# Tuning a Small Helical Binder Against a MoaD/ThiS Family Protein

The target is a MoaD/ThiS family protein from an archaeon, Candidatus Bathyarchaeota. The binding effects described here were computed, as were the structures; nothing was measured in the laboratory.

Target sequence: MFPKFLFKLNIACKKLKYYPVLYRFKALFSGGFMILRVKIKYFAIFREITNKREEELDVKEGATIKELLETLSERYGKRFKDLVFNGDVVSDRLLMLVDGVNIHSLNGLETKLSENATFVILPPVGGGG

Starting binder, 63 residues: QSKGYYLKRFVEILETIEDPEEALKALQELIGEFVMNIDDNEIAQILLKMYYAYKSAVKELNQ

Here is the predicted structure of the unmutated complex.
């Protein structure tokens, strides 16, 4: 349950264009973890599924690429999930980039997101096998 | 950088880098640069198709 004080503060911060301040307060009350803001860019089929060129999303400090993909799959449903996951395992057919760098050059799916990171997900080529 | 620049660079990489694995790495880096700077869905799809076609051809040569 969102306390009345935090609700009023949330509304006031939005009206006064102090969203970064509100963002910090949300982190303090979300179990002690800081909330990071990340950008996601969509191309090809992902742009069709999301109907977006890009979006910004709040994630917990320490969130991994795998956790981000799970969040997006919940948001965009079966069509998104089926492109990204094969069962419970993330498909190895995707090209995934953090700040323009392939996550294979980082920690793969365990790569942690940073404040203002840009994540790009690119679909596989072809439908066959 | 213009949209044609990335297509031209893609071809240049294929023409100048002899080792297929080095070429694949350079092509992937070019795609990364493109998606960070250019918001063109059509060119993105062309670059991806060209990248995977080359990757597939490299796999066939190694068989």
């Amino acid at each position: 349950m969102f306390p009345k004080f935090l609700f009023k503060l949330n509304i006031a911060c939005k009206k006064l264009k102090y969203y970064p301040v509100l963002y910090r307060f949300k982190a303090l009350f979300s179990g002690g973890f800081m909330i990071l803001r990340v950008k996601i860019k969509y191309f090809a089929i992902f742009r069709e599924i999301t109907n977006k060129r890009e979006e910004e999303l709040d994630v917990k400090e320490g969130a991994t690429i795998k956790e981000l993909l799970e969040t997006l799959s919940e948001r965009y449903g079966k069509r998104f999930k089926d492109l990204v996951f094969n069962g419970d395992v993330v498909s190895d057919r995707l090209l995934m980039l953090v700040d323009g760098v392939n996550i294979h050059s980082l920690n793969g799916l365990e790569t942690k997101l940073s404040e203002n990171a840009t994540f790009v997900i690119l679909p596989p080529v072809g439908g066959g096998g | 950088q213009s949209k044609g620049y990335y297509l031209k660079r893609f071809v240049e990489i294929l023409e100048t880098i002899e080792d297929p694995e080095e070429a694949l790495k350079a092509l992937q880096e070019l795609i990364g640069e493109f998606v960070m700077n250019i918001d063109d869905n059509e060119i993105a799809q062309i670059l991806l198709k060209m990248y995977y076609a080359y990757k597939s051809a490299v796999k066939e040569l190694n068989q």

The site poses a mixed chemical problem. The target offers a greasy strand surface, with Phe43 beside it and Leu95, Val120 and Leu122 within it. Close by sit the positive charges of the target's Arg47 and Arg53, and past the strand runs a loop containing Pro123, Pro124 and Val125. A binder has to cover the grease, answer the charge and still fit the loop.

The starting design met this surface with its second and third helices and the loop between them. Binder Val35 covered Phe43, Val120 and Leu122, while binder Asp39 faced the two arginines. Binder Leu48 and Tyr52 reached Leu122 and Val125. Each design below changed one or two residues of the template, meaning the best design so far. A mutation was carried forward only when its design replaced the template.

## 1. Aspartate 39 to valine

With aspartate 39 to valine, predicted binding weakened greatly, and the template stayed as it was. Binder Asp39 sits in the loop between helices 2 and 3, where it formed salt bridges with the target's Arg47 and Arg53. The valine design had no reliably placed interface to compare. Valine carries no charge, so the likely cost was an unanswered pair of arginines.

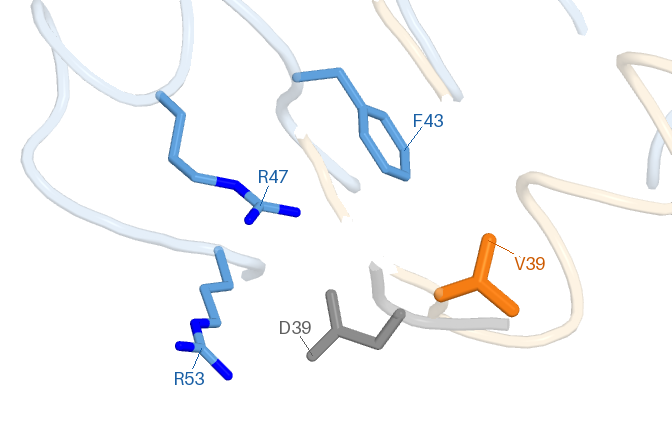
Aspartate 39 (gray) to valine (orange) in the binder, with the target's Phe43, Arg47 and Arg53 in blue. Throughout, dashed lines are the polar contacts of just the one model drawn; only those that persist from model to model count as bonds in the text.

## 2. Valine 35 to isoleucine, with lysine 49 to methionine

Annotation for valine 35 to isoleucine plus lysine 49 to methionine: strongly affinity-reducing, by prediction. The template was kept. Binder Val35, on helix 2, packed against the target's Phe43, Val120 and Leu122, and its backbone hydrogen-bonded to Lys41. Binder Lys49, on helix 3, made only marginal contact with Val125. No dependable pose emerged for the double mutant. Isoleucine is larger than valine and may have crowded a filled spot, but the pair cannot show which mutation did the harm.

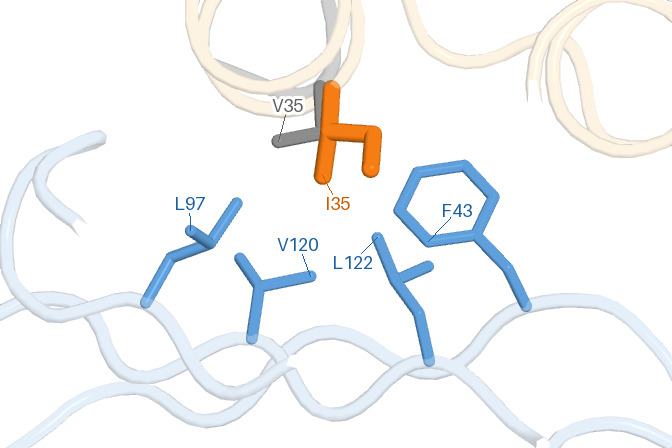
Valine 35 to isoleucine, laid onto the earlier design's pose, near the target's Phe43, Leu97, Val120 and Leu122.

## 3. Aspartate 39 to valine, with lysine 49 to leucine

Taken together, aspartate 39 to valine and lysine 49 to leucine appeared, in prediction, to disfavor binding strongly. The template did not change. The first mutation again removed the negative charge facing the target's Arg47 and Arg53; the second put a greasy side chain near Val125. The new interface could not be placed with confidence. The lost charge probably contributed, as it had when changed alone, while the effect of leucine 49 stayed unresolved.

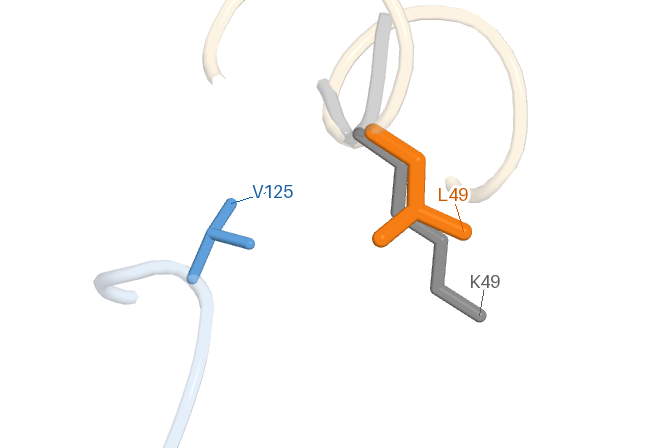
Lysine 49 to leucine, laid onto the earlier design's pose, near the target's Val125.

## 4. Asparagine 37 to threonine, with asparagine 41 to aspartate

With asparagine 37 to threonine and asparagine 41 to aspartate, predicted binding weakened, and the template was retained. Binder Asn37, on helix 2, had no steady contact with the target, and neither did its threonine replacement. Binder Asn41, on helix 3, used its side chain to hydrogen-bond to the backbone of the target's Ala44 and also packed on Arg47. Aspartate kept both contacts. The listed contacts therefore do not explain the drop, nor do they say which mutation caused it.

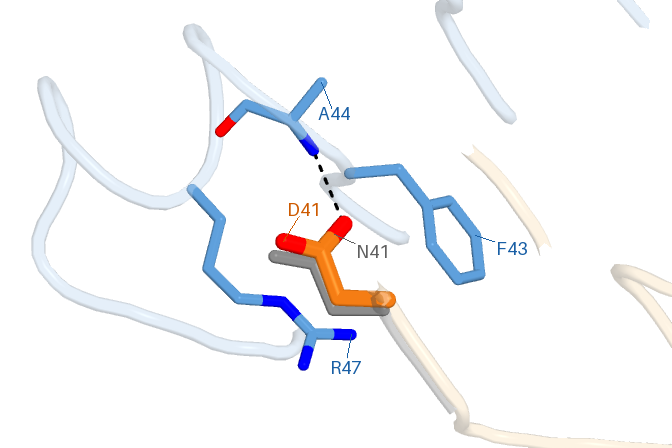
Asparagine 41 to aspartate in the binder, near the target's Phe43, Ala44 and Arg47.

## 5. Isoleucine 31 to alanine

Annotation for isoleucine 31 to alanine: strongly affinity-reducing, as computed. The template stood. Binder Ile31, on helix 2, only grazed the target's Leu95 and Leu122, yet the alanine design lost a dependable pose altogether. Alanine is much smaller, so a plausible reason is lost greasy bulk beside the target's leucines.

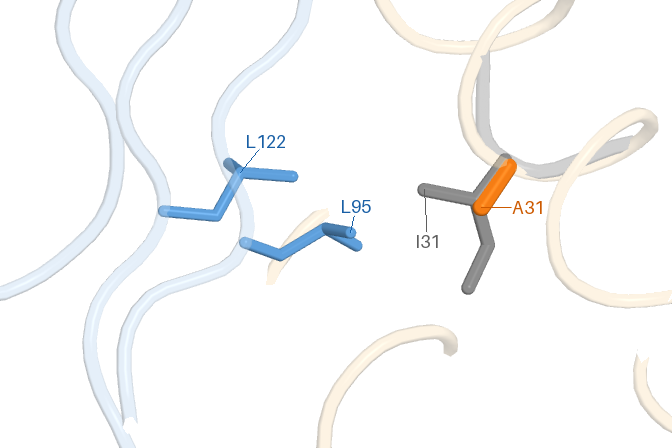
Isoleucine 31 to alanine, laid onto the earlier design's pose, near the target's Leu95 and Leu122.

## 6. Glutamine 45 to alanine

Taken on its own, glutamine 45 to alanine appeared, in prediction, to disfavor binding strongly, so the template was unchanged. Binder Gln45, on helix 3, packed on the target's Ala44. With alanine in its place, the interface could no longer be modelled with confidence. The replacement is shorter and lacks the polar amide, and one or both of those losses may have mattered.

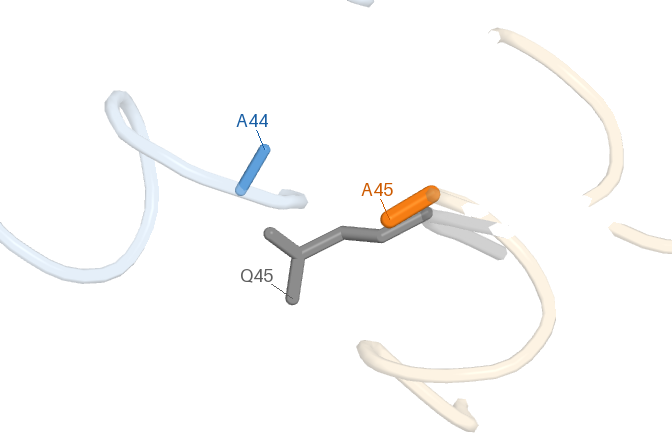
Glutamine 45 to alanine in the binder, near the target's Ala44.

## 7. Lysine 49 to proline

With lysine 49 to proline, predicted binding fell sharply, and the template remained in place. Binder Lys49 lies within helix 3 and had only a slight contact with the target's Val125, so little direct contact was at stake. No trustworthy pose was obtained. Proline fits poorly inside a helix, and the probable harm was to the helix that carries much of the interface.

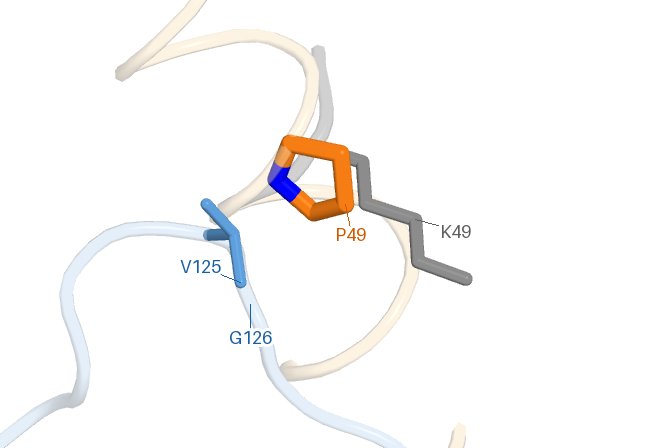
Lysine 49 to proline in the binder, near the target's Val125 and Gly126.

## 8. Glutamine 45 to histidine, with tyrosine 52 to glutamine

Annotation for glutamine 45 to histidine plus tyrosine 52 to glutamine: strongly affinity-reducing, by prediction. The template was kept. Both residues are on helix 3 of the binder: Gln45 packed on the target's Ala44, and Tyr52 on Val125. The double mutant gave no firm pose. Replacing an aromatic ring with a polar amide probably suited the greasy Val125 poorly, though histidine 45 may share the blame.

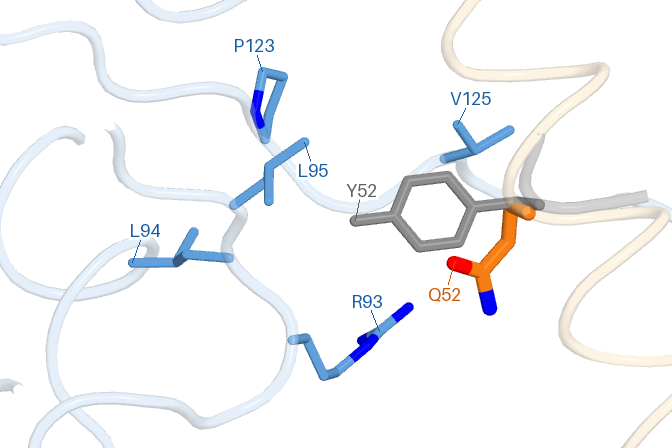
Tyrosine 52 to glutamine in the binder, near the target's Arg93, Leu94, Leu95, Pro123 and Val125.

## 9. Leucine 24 to tyrosine, with tyrosine 52 to phenylalanine

Taken together, leucine 24 to tyrosine and tyrosine 52 to phenylalanine appeared, in prediction, to favor binding. This design became the new template, carrying both mutations forward. Residue 24, on helix 2, had no steady target contact before or after. At position 52, the tyrosine had packed on the target's Val125; the phenylalanine packed on Pro123 and Pro124 instead. Binder Leu48 now covered Val125, Lys49 packed on Gly126, and the backbone of Met36 hydrogen-bonded to Lys41. A purely greasy ring plausibly suits the two prolines, but the mutations were not separated, so neither can claim the gain.

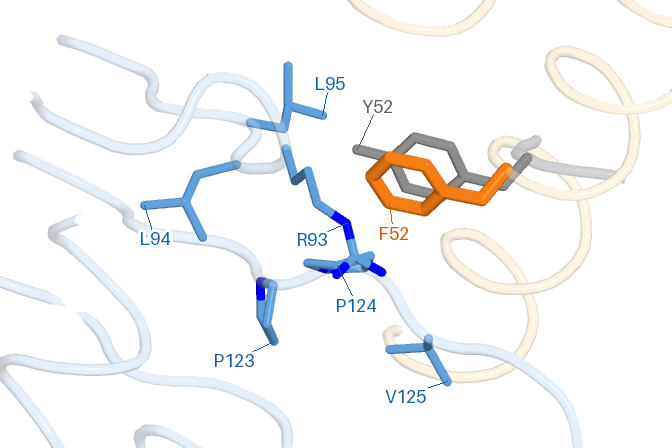
Tyrosine 52 to phenylalanine in the binder, near the target's Arg93, Leu94, Leu95, Pro123, Pro124 and Val125.

## 10. Leucine 47 to tyrosine

With leucine 47 to tyrosine, predicted binding weakened greatly, and the template held. Binder Leu47 is on helix 3 but had no steady contact with the target. The tyrosine design lacked a dependable pose, so the contacts offer no explanation for the result.

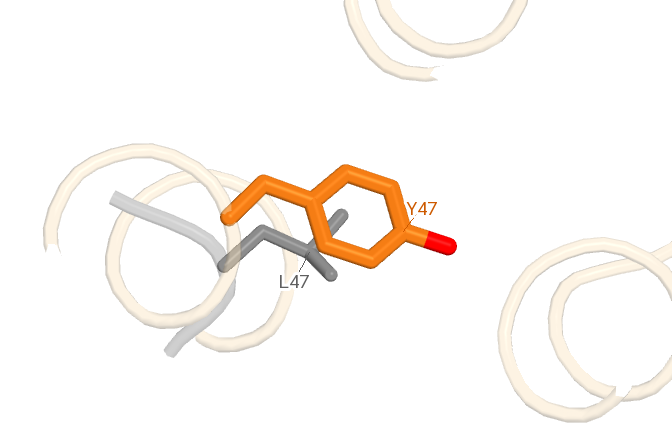
Leucine 47 to tyrosine in the binder, with no target residue close enough to be drawn.

## 11. Aspartate 39 to valine, on the newer template

Annotation for aspartate 39 to valine: strongly affinity-reducing, again by prediction. The template was unchanged. Binder Asp39 still bridged the target's Arg47 and Arg53 in this background, and the valine version once more had no reliable pose. The same inference fits: an uncharged side chain cannot answer two arginines.

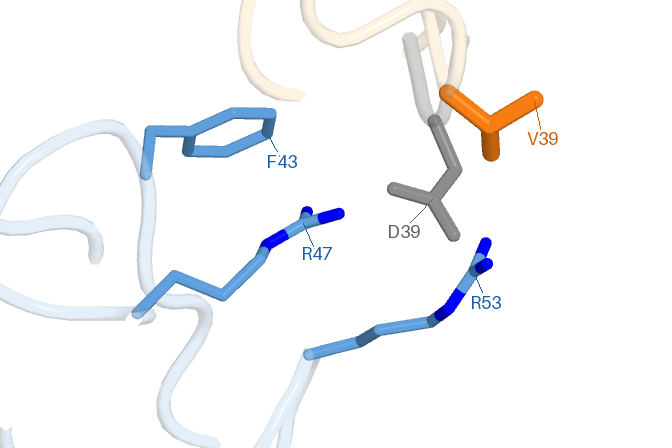
Aspartate 39 to valine, laid onto the newer template's pose, near the target's Phe43, Arg47 and Arg53.

## 12. Alanine 44 to glutamine

Taken on its own, alanine 44 to glutamine appeared, in prediction, to disfavor binding strongly. The template was retained. Binder Ala44, on helix 3, packed on the target's Phe43. No confident placement was found for the glutamine design. A polar amide facing an aromatic, greasy neighbor is a likely mismatch.

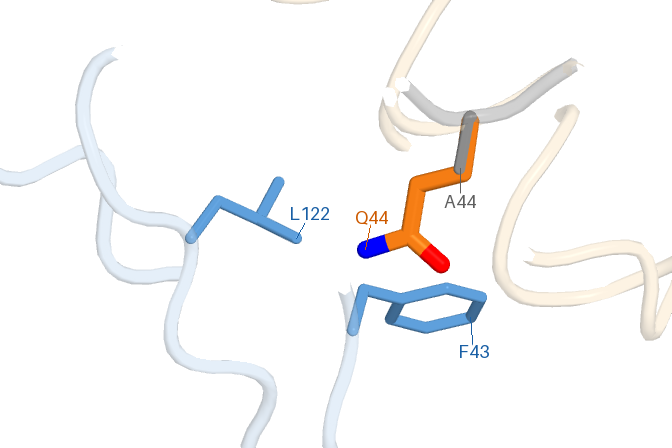
Alanine 44 to glutamine, laid onto the earlier design's pose, near the target's Phe43 and Leu122.

## 13. Alanine 44 to methionine

With alanine 44 to methionine, predicted binding improved, and the mutation entered the template. Binder Ala44 had touched only the target's Phe43; Met44 packed on both Phe43 and Leu122. There were losses too: binder Val35 no longer packed on Leu122, and the Met36 backbone gave up its hydrogen bond to Lys41. Methionine is about as long as glutamine but greasy, which suggests that polarity, more than length, separated these two substitutions.

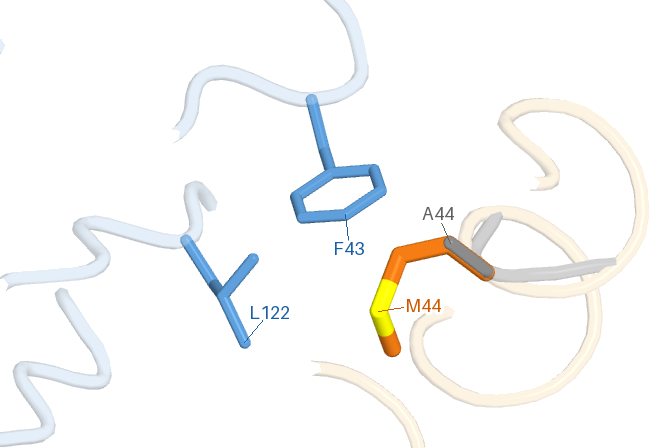
Alanine 44 to methionine in the binder, near the target's Phe43 and Leu122.

## 14. Isoleucine 31 to threonine, with leucine 48 to methionine

Annotation for isoleucine 31 to threonine plus leucine 48 to methionine: strongly affinity-reducing, as computed. The template stayed. Binder Ile31 packed on the target's Leu95, and binder Leu48 on Leu122 and Val125. The double mutant had no pose worth trusting. Threonine is smaller and more polar than isoleucine, a probable handicap beside Leu95, but the part played by methionine 48 cannot be separated.

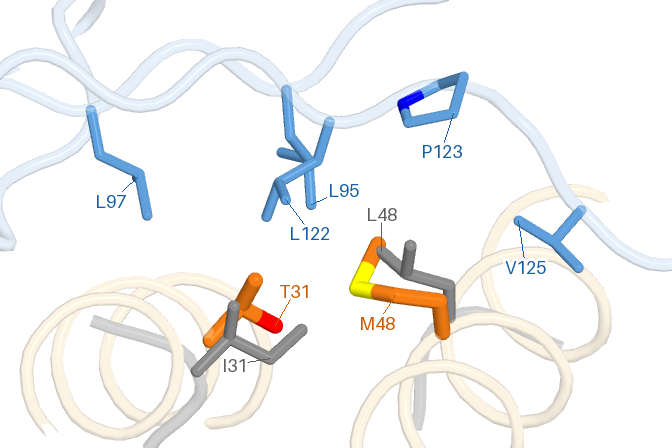
Isoleucine 31 to threonine and leucine 48 to methionine, laid onto the earlier pose, near the target's Leu95, Leu97, Leu122, Pro123 and Val125.

## 15. Leucine 48 to arginine

Taken on its own, leucine 48 to arginine appeared, in prediction, to disfavor binding strongly, leaving the template as it was. Binder Leu48 had packed on the target's Leu122 and Val125. The arginine side chain instead hydrogen-bonded to the backbone of Pro123 and Pro124. Elsewhere, binder Tyr51 gained a hydrogen bond to Asn102, but Asp39 lost its salt bridge with Arg47, Gln45 its packing on Ala44, and Phe52 its packing on Pro123. The new hydrogen bonds probably did not repay the greasy contact given up.

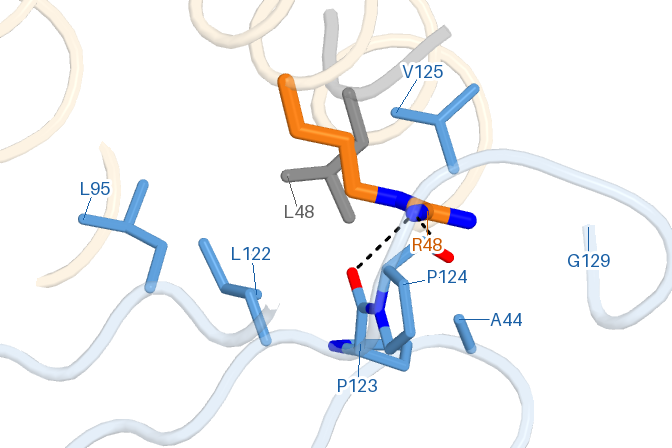
Leucine 48 to arginine in the binder, near the target's Ala44, Leu95, Leu122, Pro123, Pro124, Val125 and Gly129.

## 16. Isoleucine 38 to serine, with leucine 48 to alanine

With isoleucine 38 to serine and leucine 48 to alanine, predicted binding dropped sharply, and the template was kept. Binder Ile38, in the loop, had only brushed the target's Lys41 and Phe43; Ser38 formed a backbone hydrogen bond to Lys41. Ala48 kept just faint contact with Pro123 and Val125, losing Leu122. Binder Asp39 also exchanged its salt bridge with Arg47 for a backbone hydrogen bond. The smaller residue 48 likely covered too little grease, though serine 38 may have added to the loss.

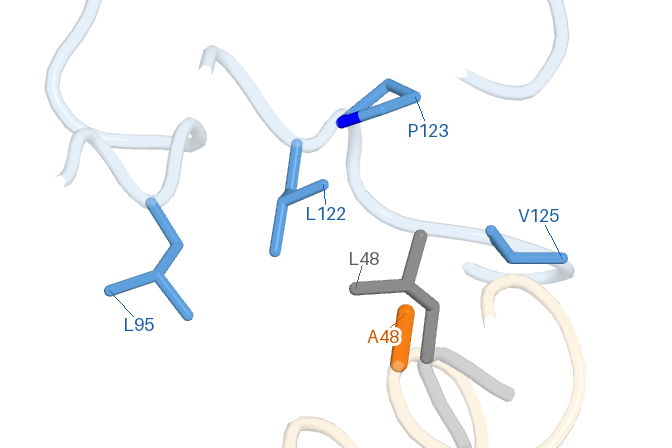
Leucine 48 to alanine in the binder, near the target's Leu95, Leu122, Pro123 and Val125.

## 17. Leucine 47 to tyrosine, with methionine 44 in place

Annotation for leucine 47 to tyrosine: affinity-enhancing, by prediction, so it joined the template. The same mutation had fared far worse earlier, when residue 44 was still alanine; methionine 44 was the only difference between the two backgrounds. Residue 47 had no steady target contact before or after, so the contacts do not explain the gain or the reversal.

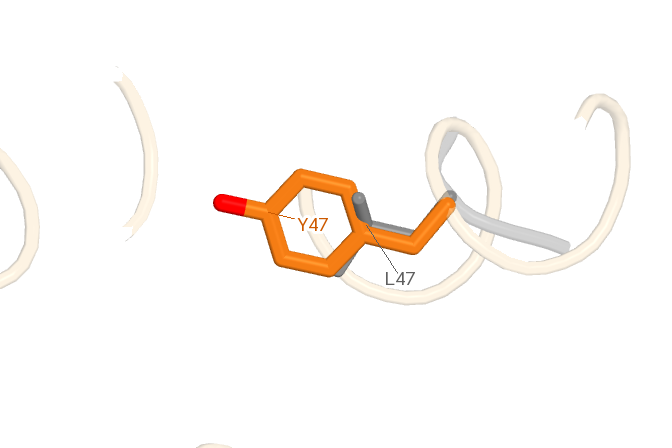
Leucine 47 to tyrosine in the methionine 44 background, with no target residue close enough to be drawn.

## The final design

The last design was the best overall, and was predicted to bind far better than the starting one. It carried tyrosine 24, methionine 44, tyrosine 47 and phenylalanine 52.

Final binder: QSKGYYLKRFVEILETIEDPEEAYKALQELIGEFVMNIDDNEIMQIYLKMYFAYKSAVKELNQ

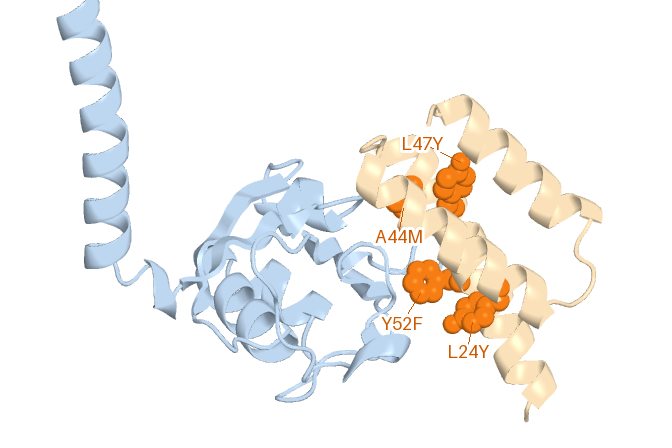
The whole final complex, target in pale blue and binder in pale orange, with side chains that differ from the start as orange spheres.

## What this site wants from a binder

The predictions favored greasy side chains over the target's strand and proline loop. Binder position 44 did best with methionine against Phe43 and Leu122, while polar glutamine fared badly. Position 48 favored leucine: arginine failed alone, and alanine and methionine failed in pairs. Position 31 favored isoleucine near Leu95, since alanine alone was costly and threonine did poorly in a pair. At position 35, valine remained the safer choice, although isoleucine was tried only alongside another mutation.

Position 52 seemed to want an aromatic residue. Phenylalanine, facing Pro123 and Pro124, arrived in a successful pair, and glutamine in a poor one, so this lesson is tentative.

Charge and polarity mattered at the other end of the site. Position 39 called for an acid facing Arg47 and Arg53, and valine was rejected in every background tried. Glutamine 45 was worth keeping beside the target's Ala44, as was asparagine 41, though the evidence against aspartate there came from a pair.

The predictions also advised against proline at position 49, inside helix 3; greasy replacements there did poorly too, but only in pairs. Tyrosine 47 was favored only once methionine 44 was present, a reminder that a mutation's predicted value can depend on its background.